The starting design was a 63-residue minibinder against an ABM domain-containing protein from Pseudomonadota.

Target: MYVVTVEFVIKPSHLVAFLDAILENAESSLKEEPDCVHFDVCQSHEQPTHFFLYELYNSEMAFQEHLESKHYLEFIQTVGDWVESKEVKVWQRC

Starting design: QNYRIIQAEFEWEGRPATIPFRLFRDGSAAPASERVERLLENSSERFRDLAEGGLRRRLRELQ

Predicted starting complex, target first:
Amino acid sequence: MYVVTVEFVIKPSHLVAFLDAILENAESSLKEEPDCVHFDVCQSHEQPTHFFLYELYNSEMAFQEHLESKHYLEFIQTVGDWVESKEVKVWQRC
Amino acid sequence: QNYRIIQAEFEWEGRPATIPFRLFRDGSAAPASERVERLLENSSERFRDLAEGGLRRRLRELQ
């Protein structure tokens, strides 16, 4: 399985809007992408502006298809100005 | 019952922050949604205290 982790730092003025948008993107990914197996959205207790995503795909190609999806592209365009930093890492599940 | 959405504004780590609340006719307020309520519950005490302070200030401004 192809594992993706994402860390976001979000402007405090748009926390709730970002939370709404990322949860909608997660739901759409699970419903519309047969090869998106898991999508968790976590928020830091101590730093509410910090988010951690844990995503599982059947393959690297499945992740590439996710990046090209309408719901993902709409999400990125919606939240772009709210993101202070984004870090993406990819892993292979053993 | 009718309500309107208001923004509790405060400073978080030197930057402007906002959290939405429902303001009811009787002057009481509640988080704007279950999602906002959970965000506040799962946040640190410091974050909640600052958000509550922002709410109280906004309520005074609306009197």

All structures and binding outcomes were computed from modelled interfaces, not measured.

The binder's second strand ran along the target's Pro12–Ser13 loop, and its first helix lay against the target's helical Val16, Leu19, Asp20 and Leu23. The following binder loop met target His45, while binder Phe47, in the second helix, rested on target Leu15 and Pro48. Below, residues are the binder's unless assigned to the target.

## Step 1: position 39

The predicted effect of arginine in place of Leu39 was a large reduction in binding relative to the start. The leucine, in the first helix, had rested against target Gln43; the variant could not be placed reliably. A charge probably suited the nearby hydrophobic surface poorly.

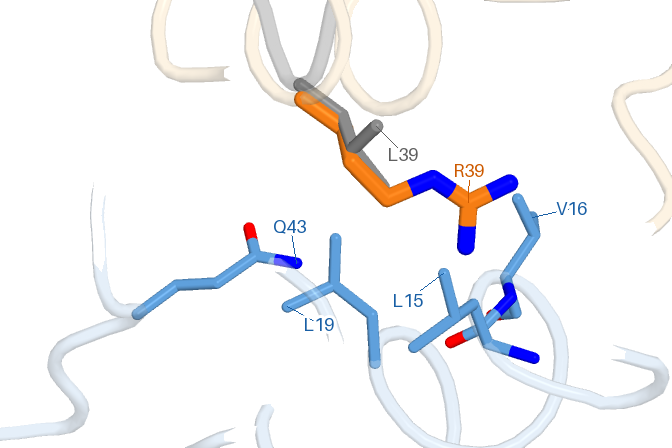
Arginine (orange) in place of Leu39 (gray), overlaid on the earlier pose, with target Leu15, Val16, Leu19 and Gln43 (blue). The close-ups each come from a single predicted structure, whose polar contacts are dashed; the text counts only contacts that most of the models share.

## Step 2: position 47

Carrying methionine in place of Phe47, the binder fell far short of the running best in predicted binding. No dependable pose emerged, suggesting that a flexible chain could not stand in for the flat ring against target Leu15 and Pro48.

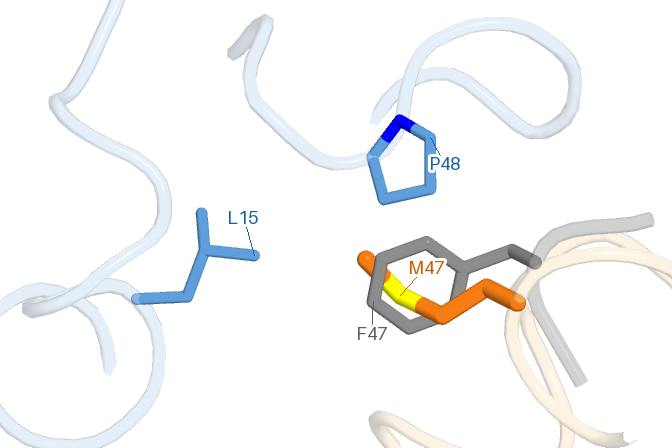
Methionine in place of Phe47, with target Leu15 and Pro48.

## Step 3: positions 17 and 44

With leucine in place of Ala17 and tyrosine in place of Ser44, recognition was predicted to deteriorate sharply. Ala17 had touched target Pro12, and Ser44 had shared a backbone hydrogen bond with target His45. The variant's placement was uncertain; either larger side chain might have disrupted a close approach.

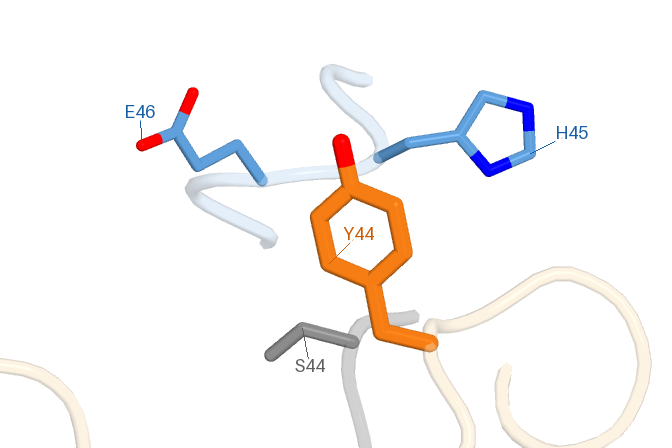
Tyrosine in place of Ser44, with target His45 and Glu46.

## Step 4: positions 15 and 39

Next came glutamine in place of Arg15 and phenylalanine in place of Leu39. Predicted affinity was raised, and both entered the running best.

Gln15 stayed against target Pro12 and replaced the salt bridge to target Glu84 with a hydrogen bond. Where leucine had met only target Gln43, Phe39 also reached target Leu15, Leu19, Pro48 and Phe51. Its backbone hydrogen-bonded to target Gln43, as did binder Ser43. Better filling of this hydrophobic patch seemed a likely contributor, though neither substitution was tested alone.

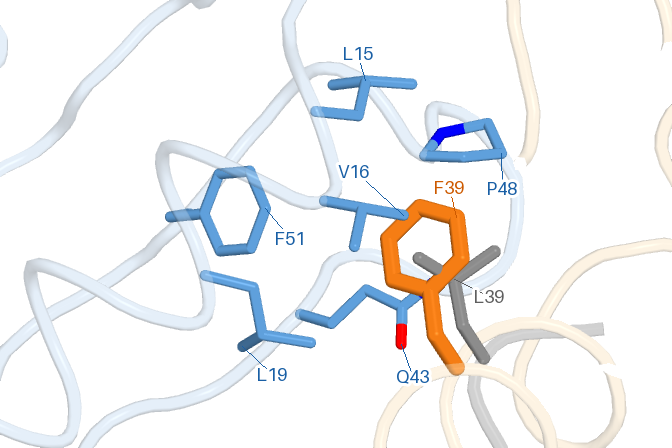
Phenylalanine in place of Leu39, with target Leu15, Val16, Leu19, Gln43, Pro48 and Phe51.

## Step 5: positions 17 and 20

The computed effect of glycine in place of Ala17 and leucine in place of Pro20 was a steep reduction in binding. The original residues had contacted target Pro12 and Val16, respectively, and the variant had no trustworthy pose. Both substitutions allow more backbone freedom, which may have loosened the second strand.

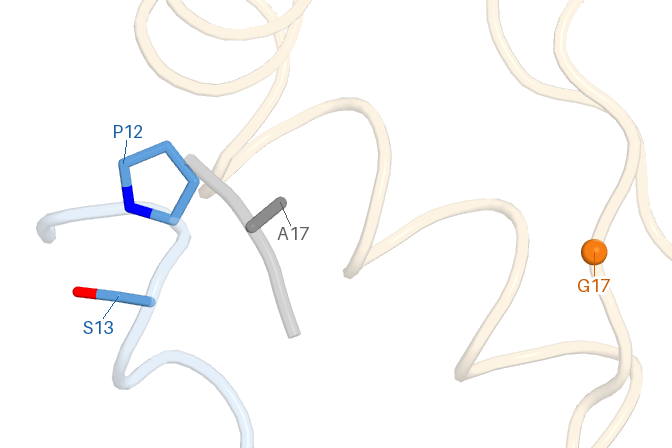
Glycine in place of Ala17, overlaid on the earlier pose, with target Pro12 and Ser13.

## Step 6: positions 18 and 43

The binder carrying alanine in place of Thr18 and threonine in place of Ser43 outperformed the running best in predicted binding and replaced it.

Ala18 kept a backbone hydrogen bond with target Pro12 but lost threonine's bond to target Ser13. Ser43 had hydrogen-bonded to target Gln43 and leaned on target Pro48, whereas Thr43 only grazed target His45 and Pro48. Ser44 gained contact with target Glu46, but Phe39 lost target Leu19 and Phe51 and its backbone bond. These contacts did not explain the gain.

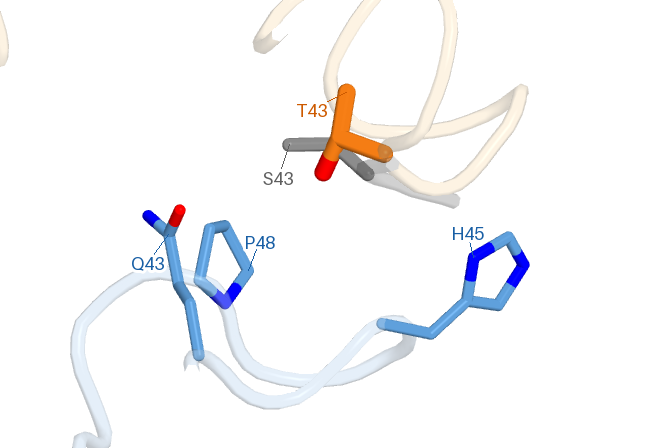
Threonine in place of Ser43, with target Gln43, His45 and Pro48.

## Step 7: positions 15 and 47

With arginine in place of Gln15 and glutamine in place of Phe47, modelled recognition deteriorated greatly. The binder sat differently: position 15 moved from target Pro12 to target Trp82, and position 47 left target Leu15 and Pro48 to skim target Ser13. Since the start had accommodated Arg15, loss of the hydrophobic ring was the likelier cause.

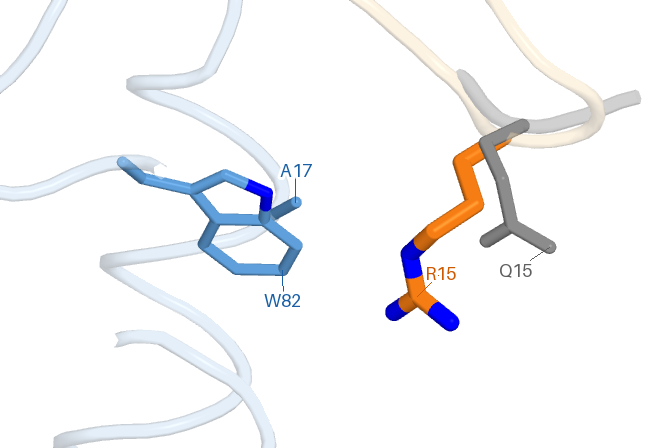
Arginine in place of Gln15, with the old binder overlaid on the new pose beside target Ala17 and Trp82.

## Step 8: positions 13 and 18

This step put arginine in place of Glu13 and isoleucine in place of Ala18. Predicted affinity was lowered. Position 13 remained marginal to target Gln47, while Ile18 touched target Ser13 and lost the backbone bond with target Pro12. The branched side chain may have hindered backbone pairing.

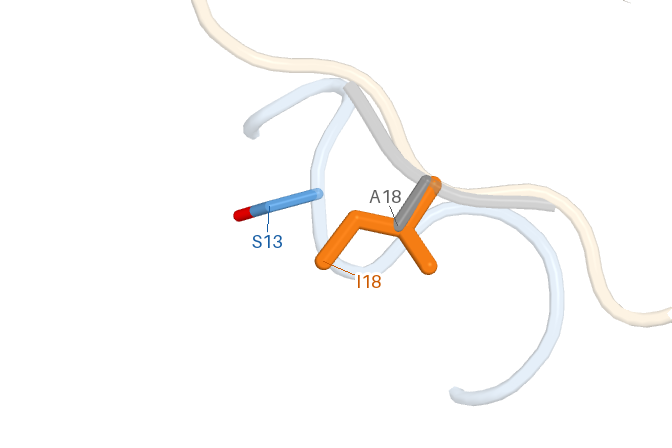
Isoleucine in place of Ala18, with target Ser13.

## Step 9: position 35

The effect of glutamine in place of Arg35 was a reduction in predicted binding. Glutamine preserved contact with target Leu19 and Leu23 but, being neutral, lost the salt bridge to target Asp20. This suggested that the charge pair contributed.

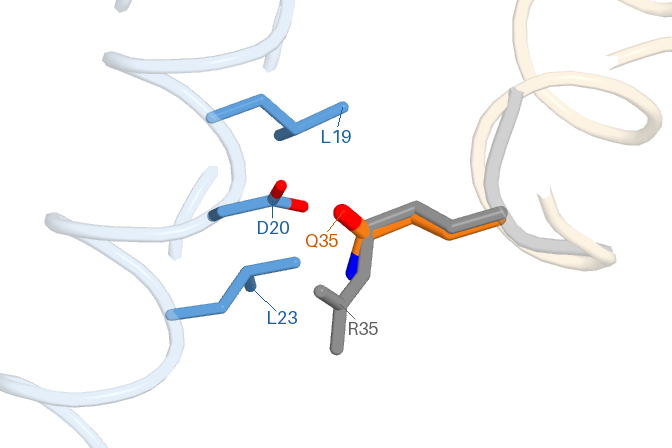
Glutamine in place of Arg35, with target Leu19, Asp20 and Leu23.

## Step 10: positions 39 and 44

Carrying leucine in place of both Phe39 and Ser44, the binder greatly underperformed the running best in modelled binding. The pose shifted, and both leucines met target Leu19 instead of the stretch from target Gln43 to Pro48. Backbone bonds to target Pro12 and His45 disappeared, and Arg35 lost target Leu19. The new hydrophobic pattern may have pulled the binder out of register.

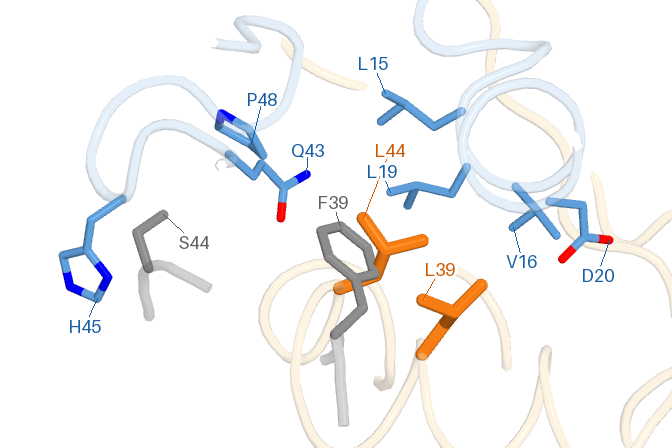
Leucines in place of Phe39 and Ser44, with target residues including Leu19, Gln43, His45 and Pro48.

## Step 11: positions 13 and 35

With tyrosine in place of Glu13 and leucine in place of Arg35, predicted recognition continued essentially unaltered, and neither was kept. Tyr13 turned a glancing contact with target Gln47 into packing and a hydrogen bond. Leu35 lay against target Leu19, Asp20 and Leu23 without the salt bridge, and Ser44 added packing against target His45. The gains may have offset the lost charge pair.

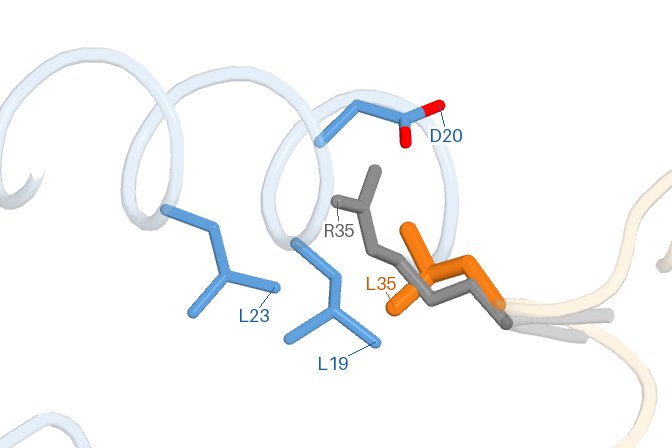
Leucine in place of Arg35, with target Leu19, Asp20 and Leu23.

## Step 12: positions 35 and 44

Next were tryptophan in place of Arg35 and glutamine in place of Ser44. Computed affinity was greatly lowered. Trp35 retained target Leu23 but lost target Leu19 and the bridge to target Asp20. Gln44 kept the backbone bond with target His45 and traded packing against target Glu46 for a bond to its backbone. A poorly fitting tryptophan was a plausible cause, but was not isolated.

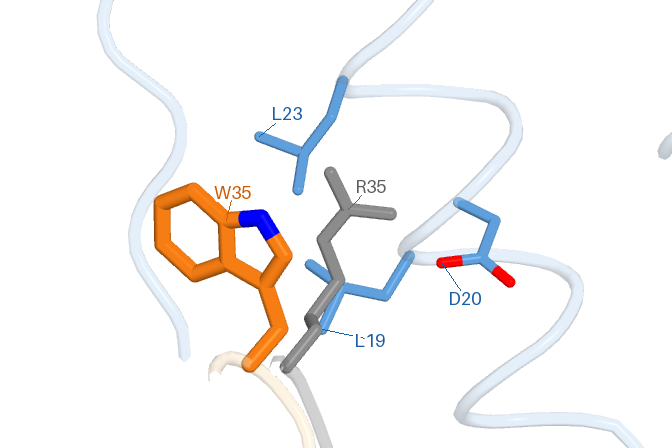
Tryptophan in place of Arg35, with target Leu19, Asp20 and Leu23.

## Step 13: positions 39 and 43

The predicted effect of leucine in place of both Phe39 and Thr43 was reduced binding. Leu43 engaged target Gln43, His45 and Pro48 more fully than threonine had. Leu39, however, gave up the ring's packing against target Gln43 and Pro48 and only brushed the surface. Extra loop contact apparently could not compensate.

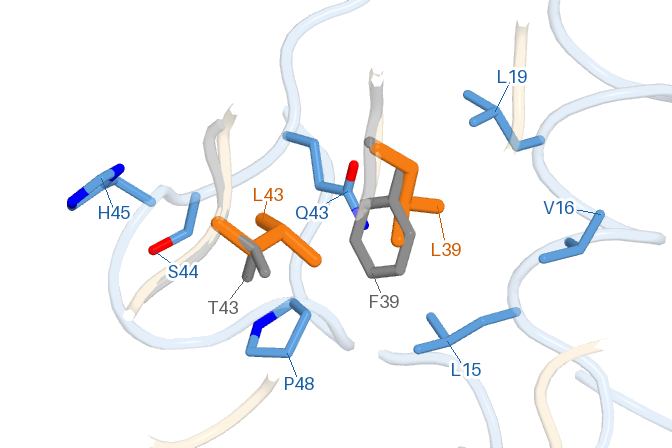
Leucines in place of Phe39 and Thr43, with target residues including Val16, Leu19, Gln43, His45 and Pro48.

## Step 14: position 15

The binder carrying lysine in place of Gln15 roughly matched the running best in predicted binding, so glutamine stayed. Lysine kept contact with target Pro12 and added packing and a salt bridge with target Glu84. The cost of desolvating the charges may have cancelled their attraction.

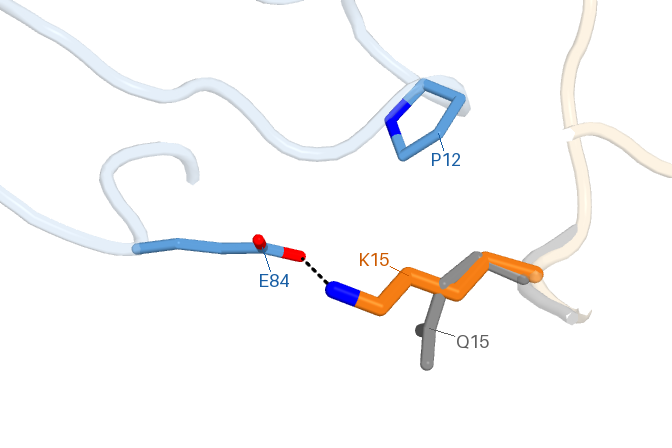
Lysine in place of Gln15, with target Pro12 and Glu84.

## Step 15: positions 20 and 47

With valine in place of Pro20 and methionine in place of Phe47, recognition was expected to deteriorate severely. Pro20 had covered target Val16, and Phe47 target Leu15 and Pro48; the variant could not be positioned with confidence. Methionine alone had been damaging in step 2, so valine's share remained unknown.

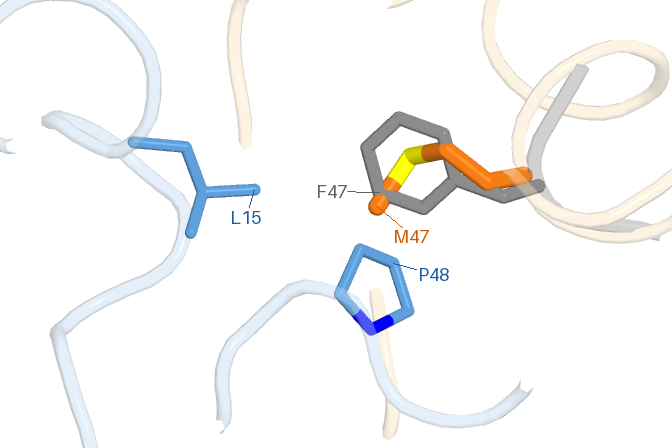
Methionine in place of Phe47, with target Leu15 and Pro48.

## Step 16: position 44

This step put proline in place of Ser44. Predicted affinity was raised, giving a new running best. Proline, lacking an amide hydrogen, lost the backbone bond with target His45 but nestled against target Glu46 and Pro48. Asn42's backbone now bonded to target Gln43 instead of target His45. Phe39 regained target Leu19 and Phe51 and its backbone bond to target Gln43. A stiffer loop may have seated that ring better.

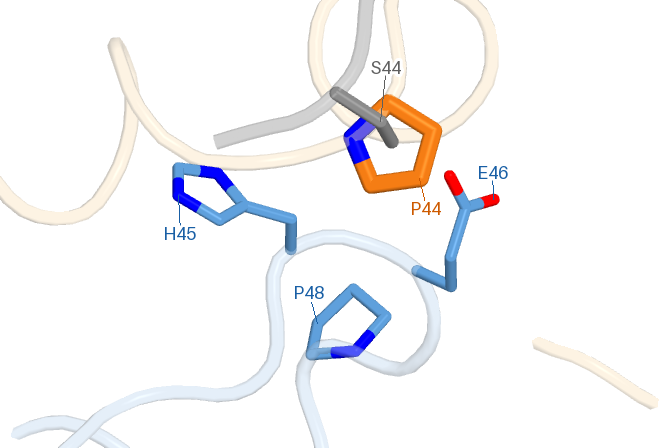
Proline in place of Ser44, with target His45, Glu46 and Pro48.

## The resulting design

The overall best came from step 16 and carried Gln15, Ala18, Phe39, Thr43 and Pro44. It was predicted to bind far better than the start, with a confidently modelled interface.

Final design: QNYRIIQAEFEWEGQPAAIPFRLFRDGSAAPASERVERFLENTPERFRDLAEGGLRRRLRELQ

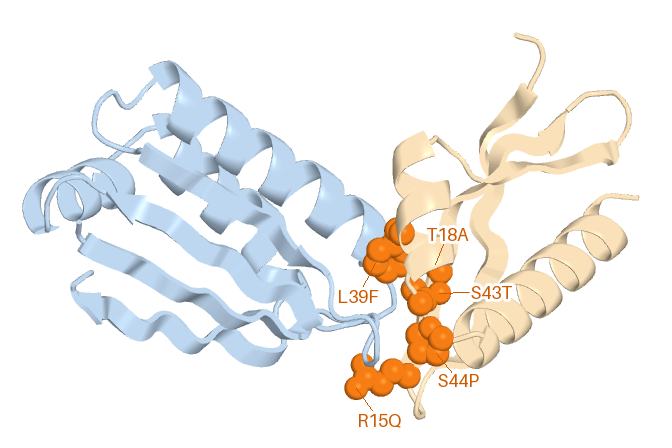
The final complex, with the target pale blue, the binder pale orange and side chains differing from the start as orange spheres.

The predictions favored aromatic rings at the heart of the interface: Phe47 on target Leu15 and Pro48, and Phe39 extending across that patch to target Leu19 and Phe51. They favored proline at 44, and a compact second strand with backbone bonds to target Pro12 and Ser13, alanines at 17 and 18, and Pro20 against target Val16. Trp12 and Val36 supplied further hydrophobic contact but were never varied.

Arginine at 35 combined packing with a salt bridge to target Asp20, although leucine matched it when accompanied by Tyr13. Neutral glutamine sufficed at 15.

The predictions disfavored arginine or leucine at 39, methionine or glutamine at 47, and glutamine at 35. Tryptophan at 35, bulky residues at 18 or 44, and replacements of Ala17 or Pro20 also accompanied losses. Among these warnings, only Arg39, Met47 and Gln35 rested on single substitutions.